Sequence edits in a minibinder against an HK97 gp10 family phage protein

The target is an HK97 gp10 family phage protein from Hyphomicrobiales.

Target sequence: MSHLKALKLTSAVPFRASVDPVQRSREKMIAALSEQKQMAEAKIAGQAFTPTHIVRKKNAEGVRVEVEAPKRVRQGWFIDGNGKVFFAIRYAGKAIEFAKDKNAIEAGELSALPKIIDTLIEAVRAGELDAQLTAAAVERGKMLRRAG

Starting binder sequence: DFFFFLHFFPLDPEYYYEIIEILERRASSERGRRIIDRYEDKIYQAYDDDDRFAKLLELFRALRRL

A model of the two together, with the target as the first chain:
């Protein structure tokens, strides 16, 4: 006696969500640029910039729980000897070259940063930095493989 | 479990499953678990993304010597 014979028996596996490495790198860079914009806006407004992130920390029982903790964000812009403001950003341990041998964008003054950063976010969405982002992320993976 | 840990790192996802497999294998021993736990704490307390990655490299080197 077999009720199973009335069924369409088959071999199948669940669809596994794919990770789009290019889209992931774009999303991480956009998040980093958004943080820089918030930092610049706070600086322009004379306000404190106190970002946080979620981390997993052990409680008194030794169990990791999610908590909100202060986040350090490296300032991307800098000012040269003439007082001129420039913007640069890092990804995966590398200073981003926006074009060959061009690591910075001339902003002139601090107030120009939010618009420049918005333009960069759009450039990232359009894929204009995909090669740079991919190269940096791949190098970090290679460094980990060599270390283990 | 280790997916959350790797979430902090801008890594090529091609390496994620390889890295997770290594971490899970080492976590099966008490000594390996203690090492991973110690470095996870250091990573969450790191000053910036570069420092977090340096701590991750130290972790992998420590696990290799195990």
């Amino acid at each position: 006696m077999s009720h199973l014979k009335a069924l369409k028996l088959t071999s199948a596996v669940p669809f596994r969500a794919s990770v789009d490495p290019v889209q992931r790198s774009r999303e991480k860079m956009i998040a980093a640029l958004s943080e820089q914009k918030q930092m610049a806006e706070a600086k322009i407004a004379g306000q404190a910039f106190t970002p946080t992130h979620i981390v997993r920390k052990k409680n008194a029982e030794g169990v990791r729980v999610e908590v909100e903790a202060p986040k350090r964000v490296r300032q991307g812009w800098f000012i040269d000897g003439n007082g001129k403001v420039f913007f640069a950003i890092r990804y995966a341990g590398k200073a981003i070259e926006f074009a060959k041998d061009k690591n910075a964008i001339e902003a002139g003054e601090l107030s120009a940063l939010p618009k420049i950063i918005d333009t960069l976010i759009e450039a990232v969405r359009a894929g204009e930095l995909d090669a740079q982002l991919t190269a940096a992320a791949v190098e970090r993976g290679k460094m980990l493989r060599r270390a283990g | 479990d280790f997916f959350f840990f790797l979430h902090f790192f801008p890594l090529d996802p091609e390496y994620y499953y390889e890295i997770i497999e290594i971490l899970e294998r080492r976590a099966s021993s008490e000594r390996g678990r203690r090492i991973i736990d110690r470095y996870e704490d250091k990573i969450y307390q790191a000053y910036d993304d570069d420092d977090r990655f340096a701590k991750l490299l130290e972790l992998f080197r420590a696990l290799r010597r195990l």

All structures and binding outcomes described here are computed predictions, not laboratory measurements.

1. With Phe4Tyr/Tyr17Arg, predicted affinity rises over the starting design, and this variant becomes the incumbent, the base for further edits. In the binder's first helix, Phe4 rests against target Arg56, which Tyr4 only grazes. In the second, Tyr17 lies against target Arg16, whereas Arg17 has no lasting partner. Binder Pro10 moves from target Tyr91 and Ala92 to Arg24 and Lys28. This repacking may explain the gain, but neither edit can be credited alone.

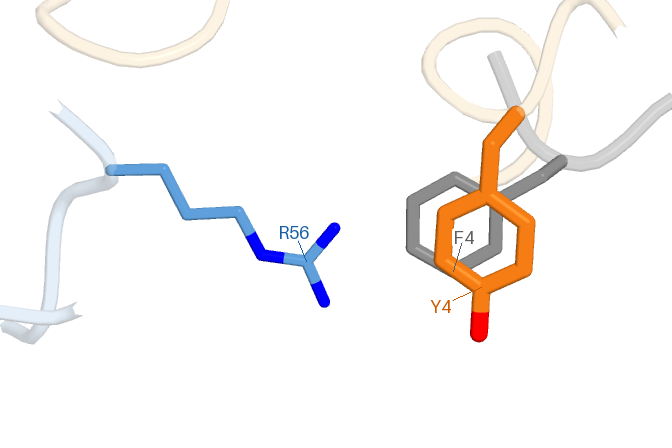
Phe4Tyr beside target Arg56, with the old side chain gray, the new one orange and the target blue. Only one of the repeated predictions is pictured each time, with dashes for its possible hydrogen bonds; the text goes by what most predictions agree on, which may be fewer bonds.

2. Asp41Arg makes predicted binding much weaker. The aspartate, in the third helix, forms salt bridges with target Lys58 and Arg64, while the arginine holds no contact and the binder shifts. Reversing the charge probably turns attraction into repulsion.

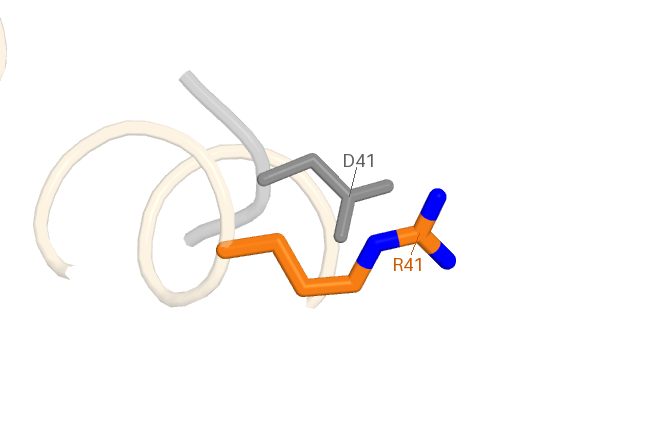
Asp41Arg, with no target residue near enough to show.

3. Computed binding goes down with Pro10Val. The loop proline sits against target Arg24 and Lys28, but valine finds no stable partner, and the displaced binder loses the backbone hydrogen bond between its Phe8 and target Lys28. Proline's rigid ring may keep this loop in shape.

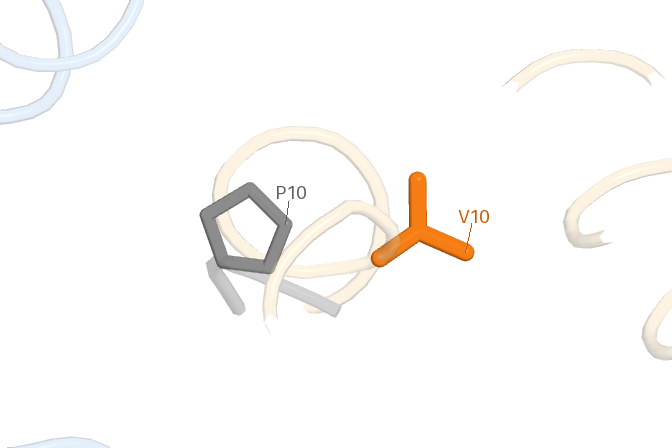
Pro10Val, with the old binder overlaid on the new pose.

4. The predicted effect of Phe3Asp is strongly negative. Neither side chain at this loop position steadily touches the target, so direct contacts do not explain the result. The binder nevertheless moves, and its Pro10 leaves target Arg24 and Lys28.

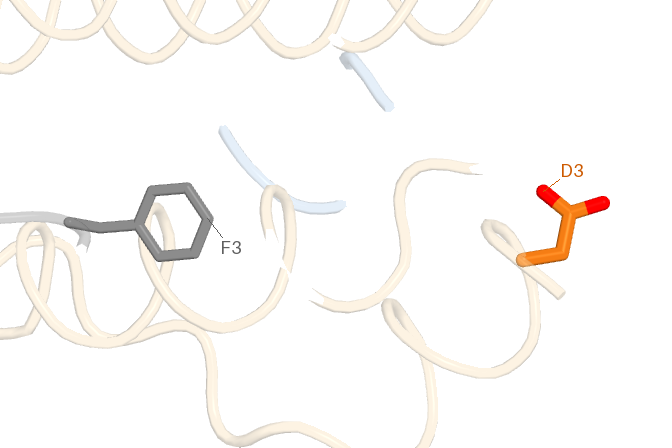
Phe3Asp, with no target residue within drawing range.

5. Predicted affinity falls with Pro10Val/Tyr44Asp. In the third helix, Asp44 makes salt bridges with target Arg56 and Arg64, where Tyr44 packs in the incumbent, but a main-chain hydrogen bond to Arg56 disappears. As the pose changes, Val10 meets target Leu144 instead of Arg24 and Lys28. Since Pro10Val is unfavorable alone, the loss cannot be assigned to Asp44.

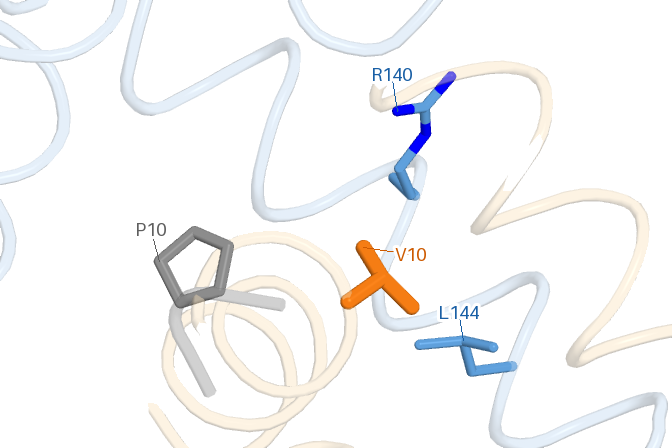
Pro10Val near target Arg140 and Leu144.

6. His7Asn leaves predicted binding about the same and is not kept. Both side chains, in the first helix, touch target Phe15, and Asn7 adds backbone hydrogen bonds involving target Arg16 and Arg24. Binder Tyr47 meanwhile loses its packing against target Arg72, which may offset them.

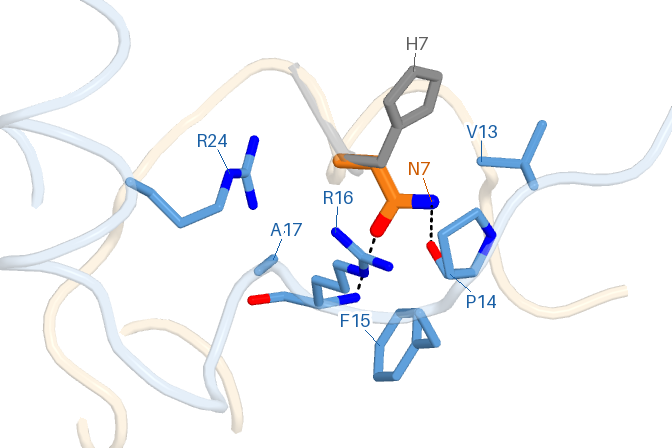
His7Asn among target Phe15, Arg16, Ala17 and Arg24.

7. Glu40Asp gives weaker predicted binding. This third-helix position keeps its salt bridge with target Arg64 but no longer packs against it, and neither does binder Tyr44. The salt bridge from binder Asp41 to target Lys58 also breaks. Glutamate's extra methylene appears to supply useful reach and contact surface.

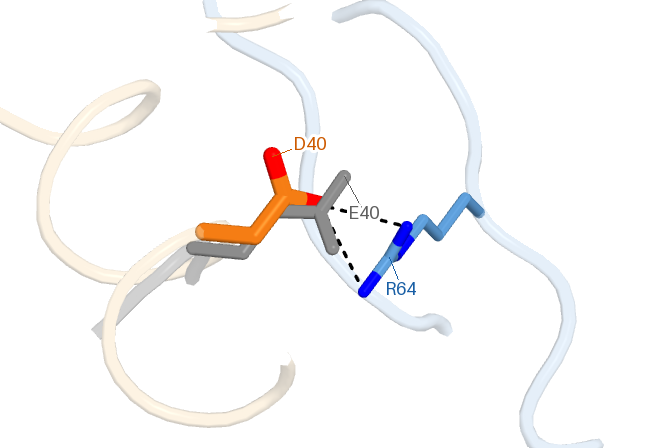
Glu40Asp facing target Arg64.

8. Computed binding goes up with Glu14Gln/Phe60Leu, and both edits enter the incumbent. Position 14, in the second helix, only brushes target Arg145 before and after. In the fourth helix, Leu60 retains the phenylalanine's contacts with target Leu144 and Ala147 while giving up Gly148. A smaller hydrophobic group may suit this patch, although the edits are not tested separately.

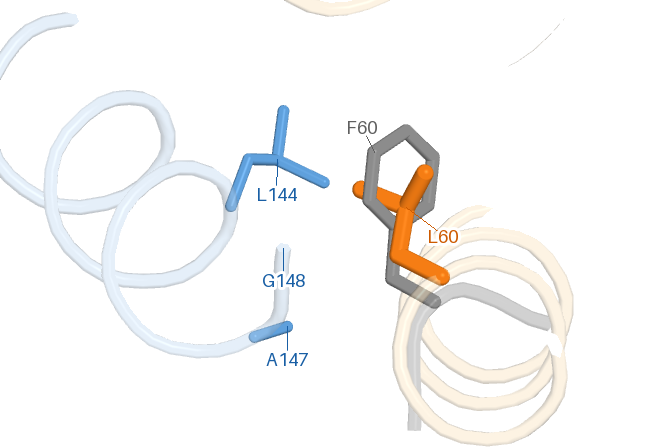
Phe60Leu with target Leu144, Ala147 and Gly148.

9. For Pro10Ile/Arg17Ser, predicted affinity falls steeply. The binder adopts a different pose, in which Ser17 reaches target Arg56 and Ile10 keeps only a faint contact with target Lys28, in place of proline's packing there and on Arg24. As with valine, a branched side chain seems a poor substitute for the ring, though Ser17 may contribute.

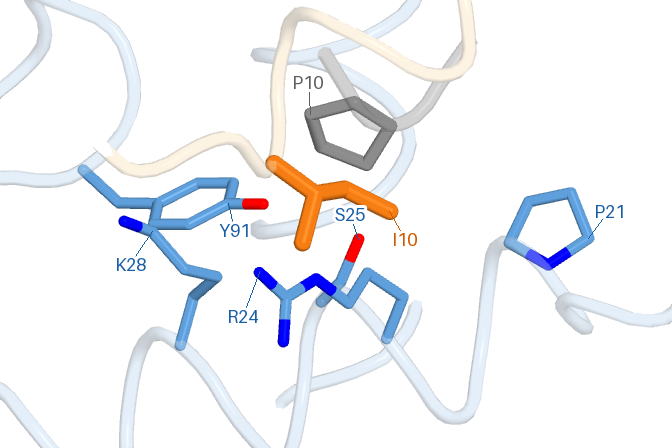
Pro10Ile with target Pro21, Arg24, Ser25, Lys28 and Tyr91.

10. Tyr15Val has a positive predicted effect and is carried forward. In the second helix, tyrosine covers target Gly141 and Arg145, whereas valine touches only the glycine. No new contact accounts for the gain, but a compact side chain may fit more easily against this target helix.

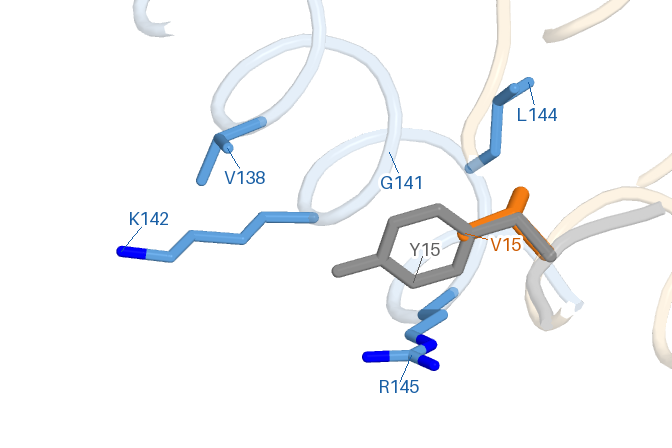
Tyr15Val beside target Gly141, Leu144 and Arg145.

11. Computed binding is essentially unchanged by Tyr4Phe/Arg64Lys, so the incumbent stands. Restoring Phe4 removes a marginal contact with target Arg56. In the fourth helix, binder Arg64 donates a hydrogen bond to the backbone of target Arg146, while lysine lies against target Gly148 instead. Both conservative edits seem tolerated, unless their effects cancel.

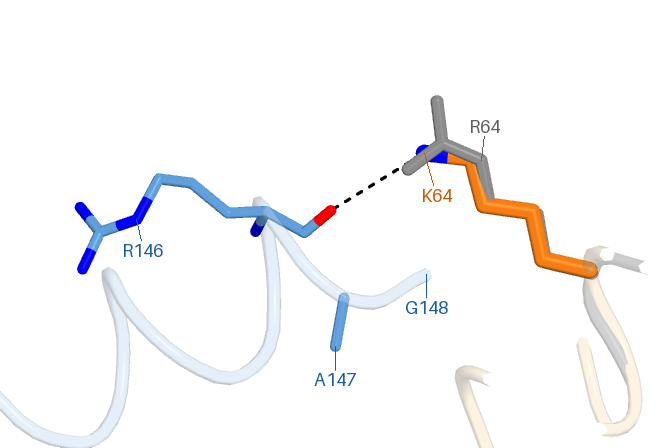
Binder Arg64Lys near target Arg146, Ala147 and Gly148.

12. Predicted binding is far weaker with Phe53Met. From the fourth helix, the phenylalanine contacts target Arg140, Met143 and Leu144, and its replacement misses Met143. A broad, rigid ring probably fills this site better than a flexible chain.

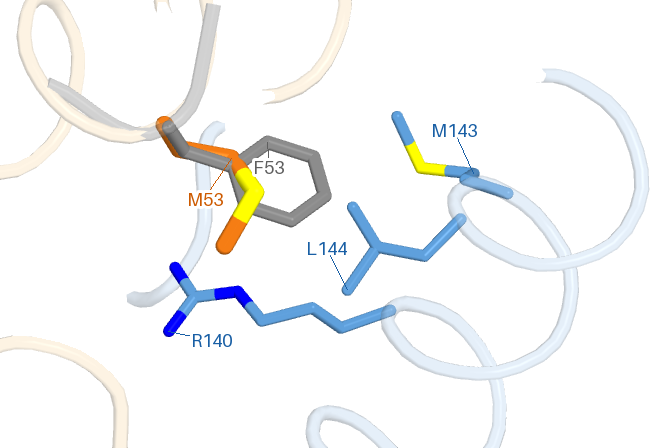
Phe53Met against target Arg140, Met143 and Leu144.

13. Leu11Met/Arg17Met sends computed binding sharply down. Loop residue Leu11 nestles against target Leu144, but Met11 merely skims target Arg140. Met17 picks up target Arg56, and the binder slips, losing backbone hydrogen bonds with target Arg24 and Lys28. This variant alone cannot show which edit is responsible.

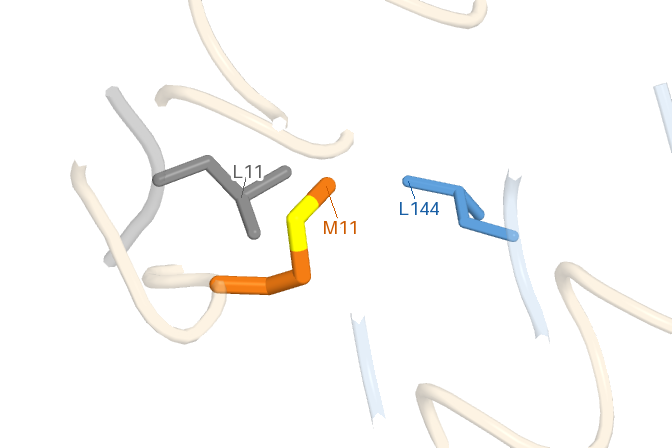
Leu11Met with target Leu144.

14. With Leu11Met alone, predicted affinity again falls steeply. The methionine leaves target Leu144 for Tyr91 and a backbone hydrogen bond with Lys28, and binder Pro10 is dislodged from its usual partners. This edit therefore suffices for a large loss, suggesting that leucine's shape holds the loop in register.

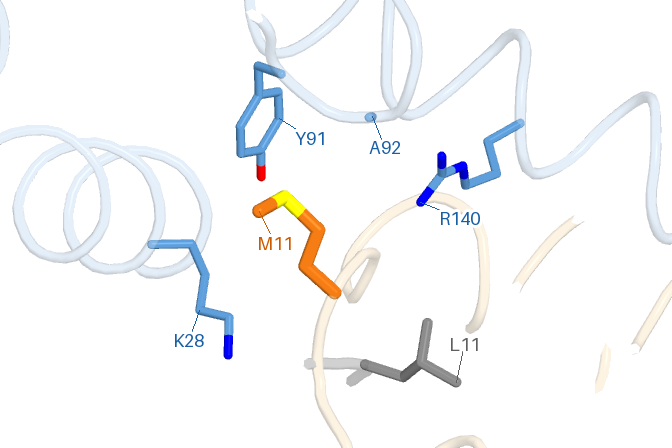
Leu11Met among target Lys28, Tyr91, Ala92 and Arg140.

15. Phe2Trp/Tyr47His, both in loops, has a large negative predicted effect. His47 preserves the tyrosine's packing and main-chain hydrogen bond with target Arg72. Phe2 has no regular partner, but Trp2 reaches target Leu144 in an altered pose lacking the backbone hydrogen bonds from binder His7 and Phe8. The bulky indole may encourage a poorer arrangement, although His47 cannot be cleared.

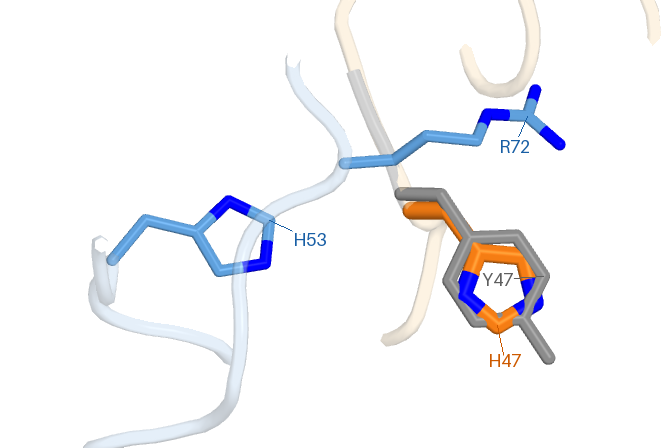
Tyr47His beside target His53 and Arg72.

16. Binder Arg64Gln makes predicted binding much weaker. Glutamine loses the hydrogen bond to the backbone of target Arg146 and scarcely reaches Ala147 and Gly148, and the binder shifts. Because lysine also lacks that bond yet appears tolerated in variant 11, a long, positive side chain may matter more than the bond itself.

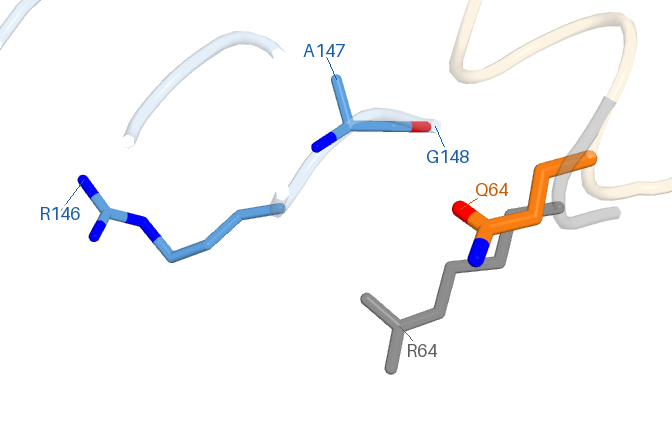
Binder Arg64Gln with target Arg146, Ala147 and Gly148.

17. Computed binding goes far down with Leu6Glu/Glu18Ile. Position 6, in the first helix, has no persistent target contact in either form. In the second helix, the salt bridge from Glu18 to target Arg145 gives way to contact between Ile18 and target Val13 as the binder moves. Losing the charge pair is a plausible cause, but it is not isolated.

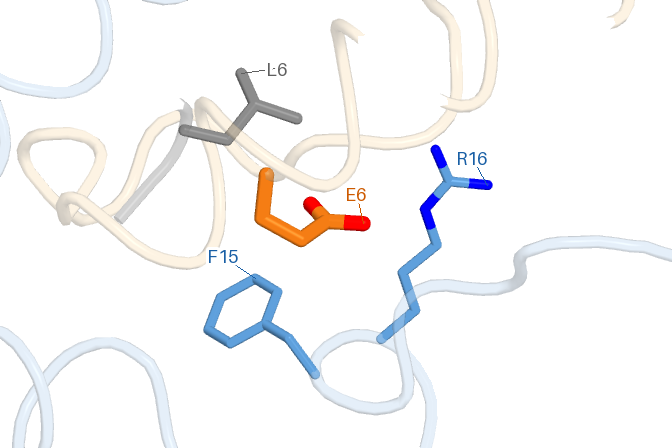
Leu6Glu near target Phe15 and Arg16.

The best design is variant 10, which carries Phe4Tyr/Glu14Gln/Tyr15Val/Tyr17Arg/Phe60Leu. Its predicted binding is far stronger than that of the starting design, and its interface is modelled with confidence.

Final binder sequence: DFFYFLHFFPLDPQVYREIIEILERRASSERGRRIIDRYEDKIYQAYDDDDRFAKLLELLRALRRL

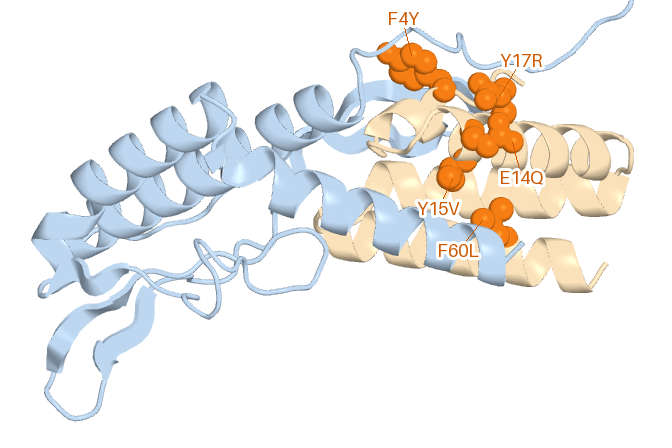
The final complex, with the target pale blue, the binder pale orange and side chains that differ from the start as orange spheres.

The predictions favor a binder that surrounds target Leu144 and its helical neighbors with hydrophobic side chains, here Leu11, Val15, Ile19, Phe53, Leu56, Leu57 and Leu60. Shape appears to matter: leucine at 11 and phenylalanine at 53 are strongly preferred to methionine, and compact valine at 15 to tyrosine. Proline is favored at 10, where it meets target Arg24 and Lys28 beside the backbone hydrogen bonds of binder His7 and Phe8.

They also favor acidic partners for the target's basic residues, particularly binder Glu40 and Asp41 against target Lys58 and Arg64, and less certainly binder Glu18 against target Arg145. The binder's own position 64 appears to want a long, positive side chain. The changes to avoid, on these predictions, are reversing the charge at 41, shortening the acid at 40, placing glutamine at 64 or aspartate at 3, and disturbing the loop at Pro10 and Leu11, even when the shifted binder finds new contacts.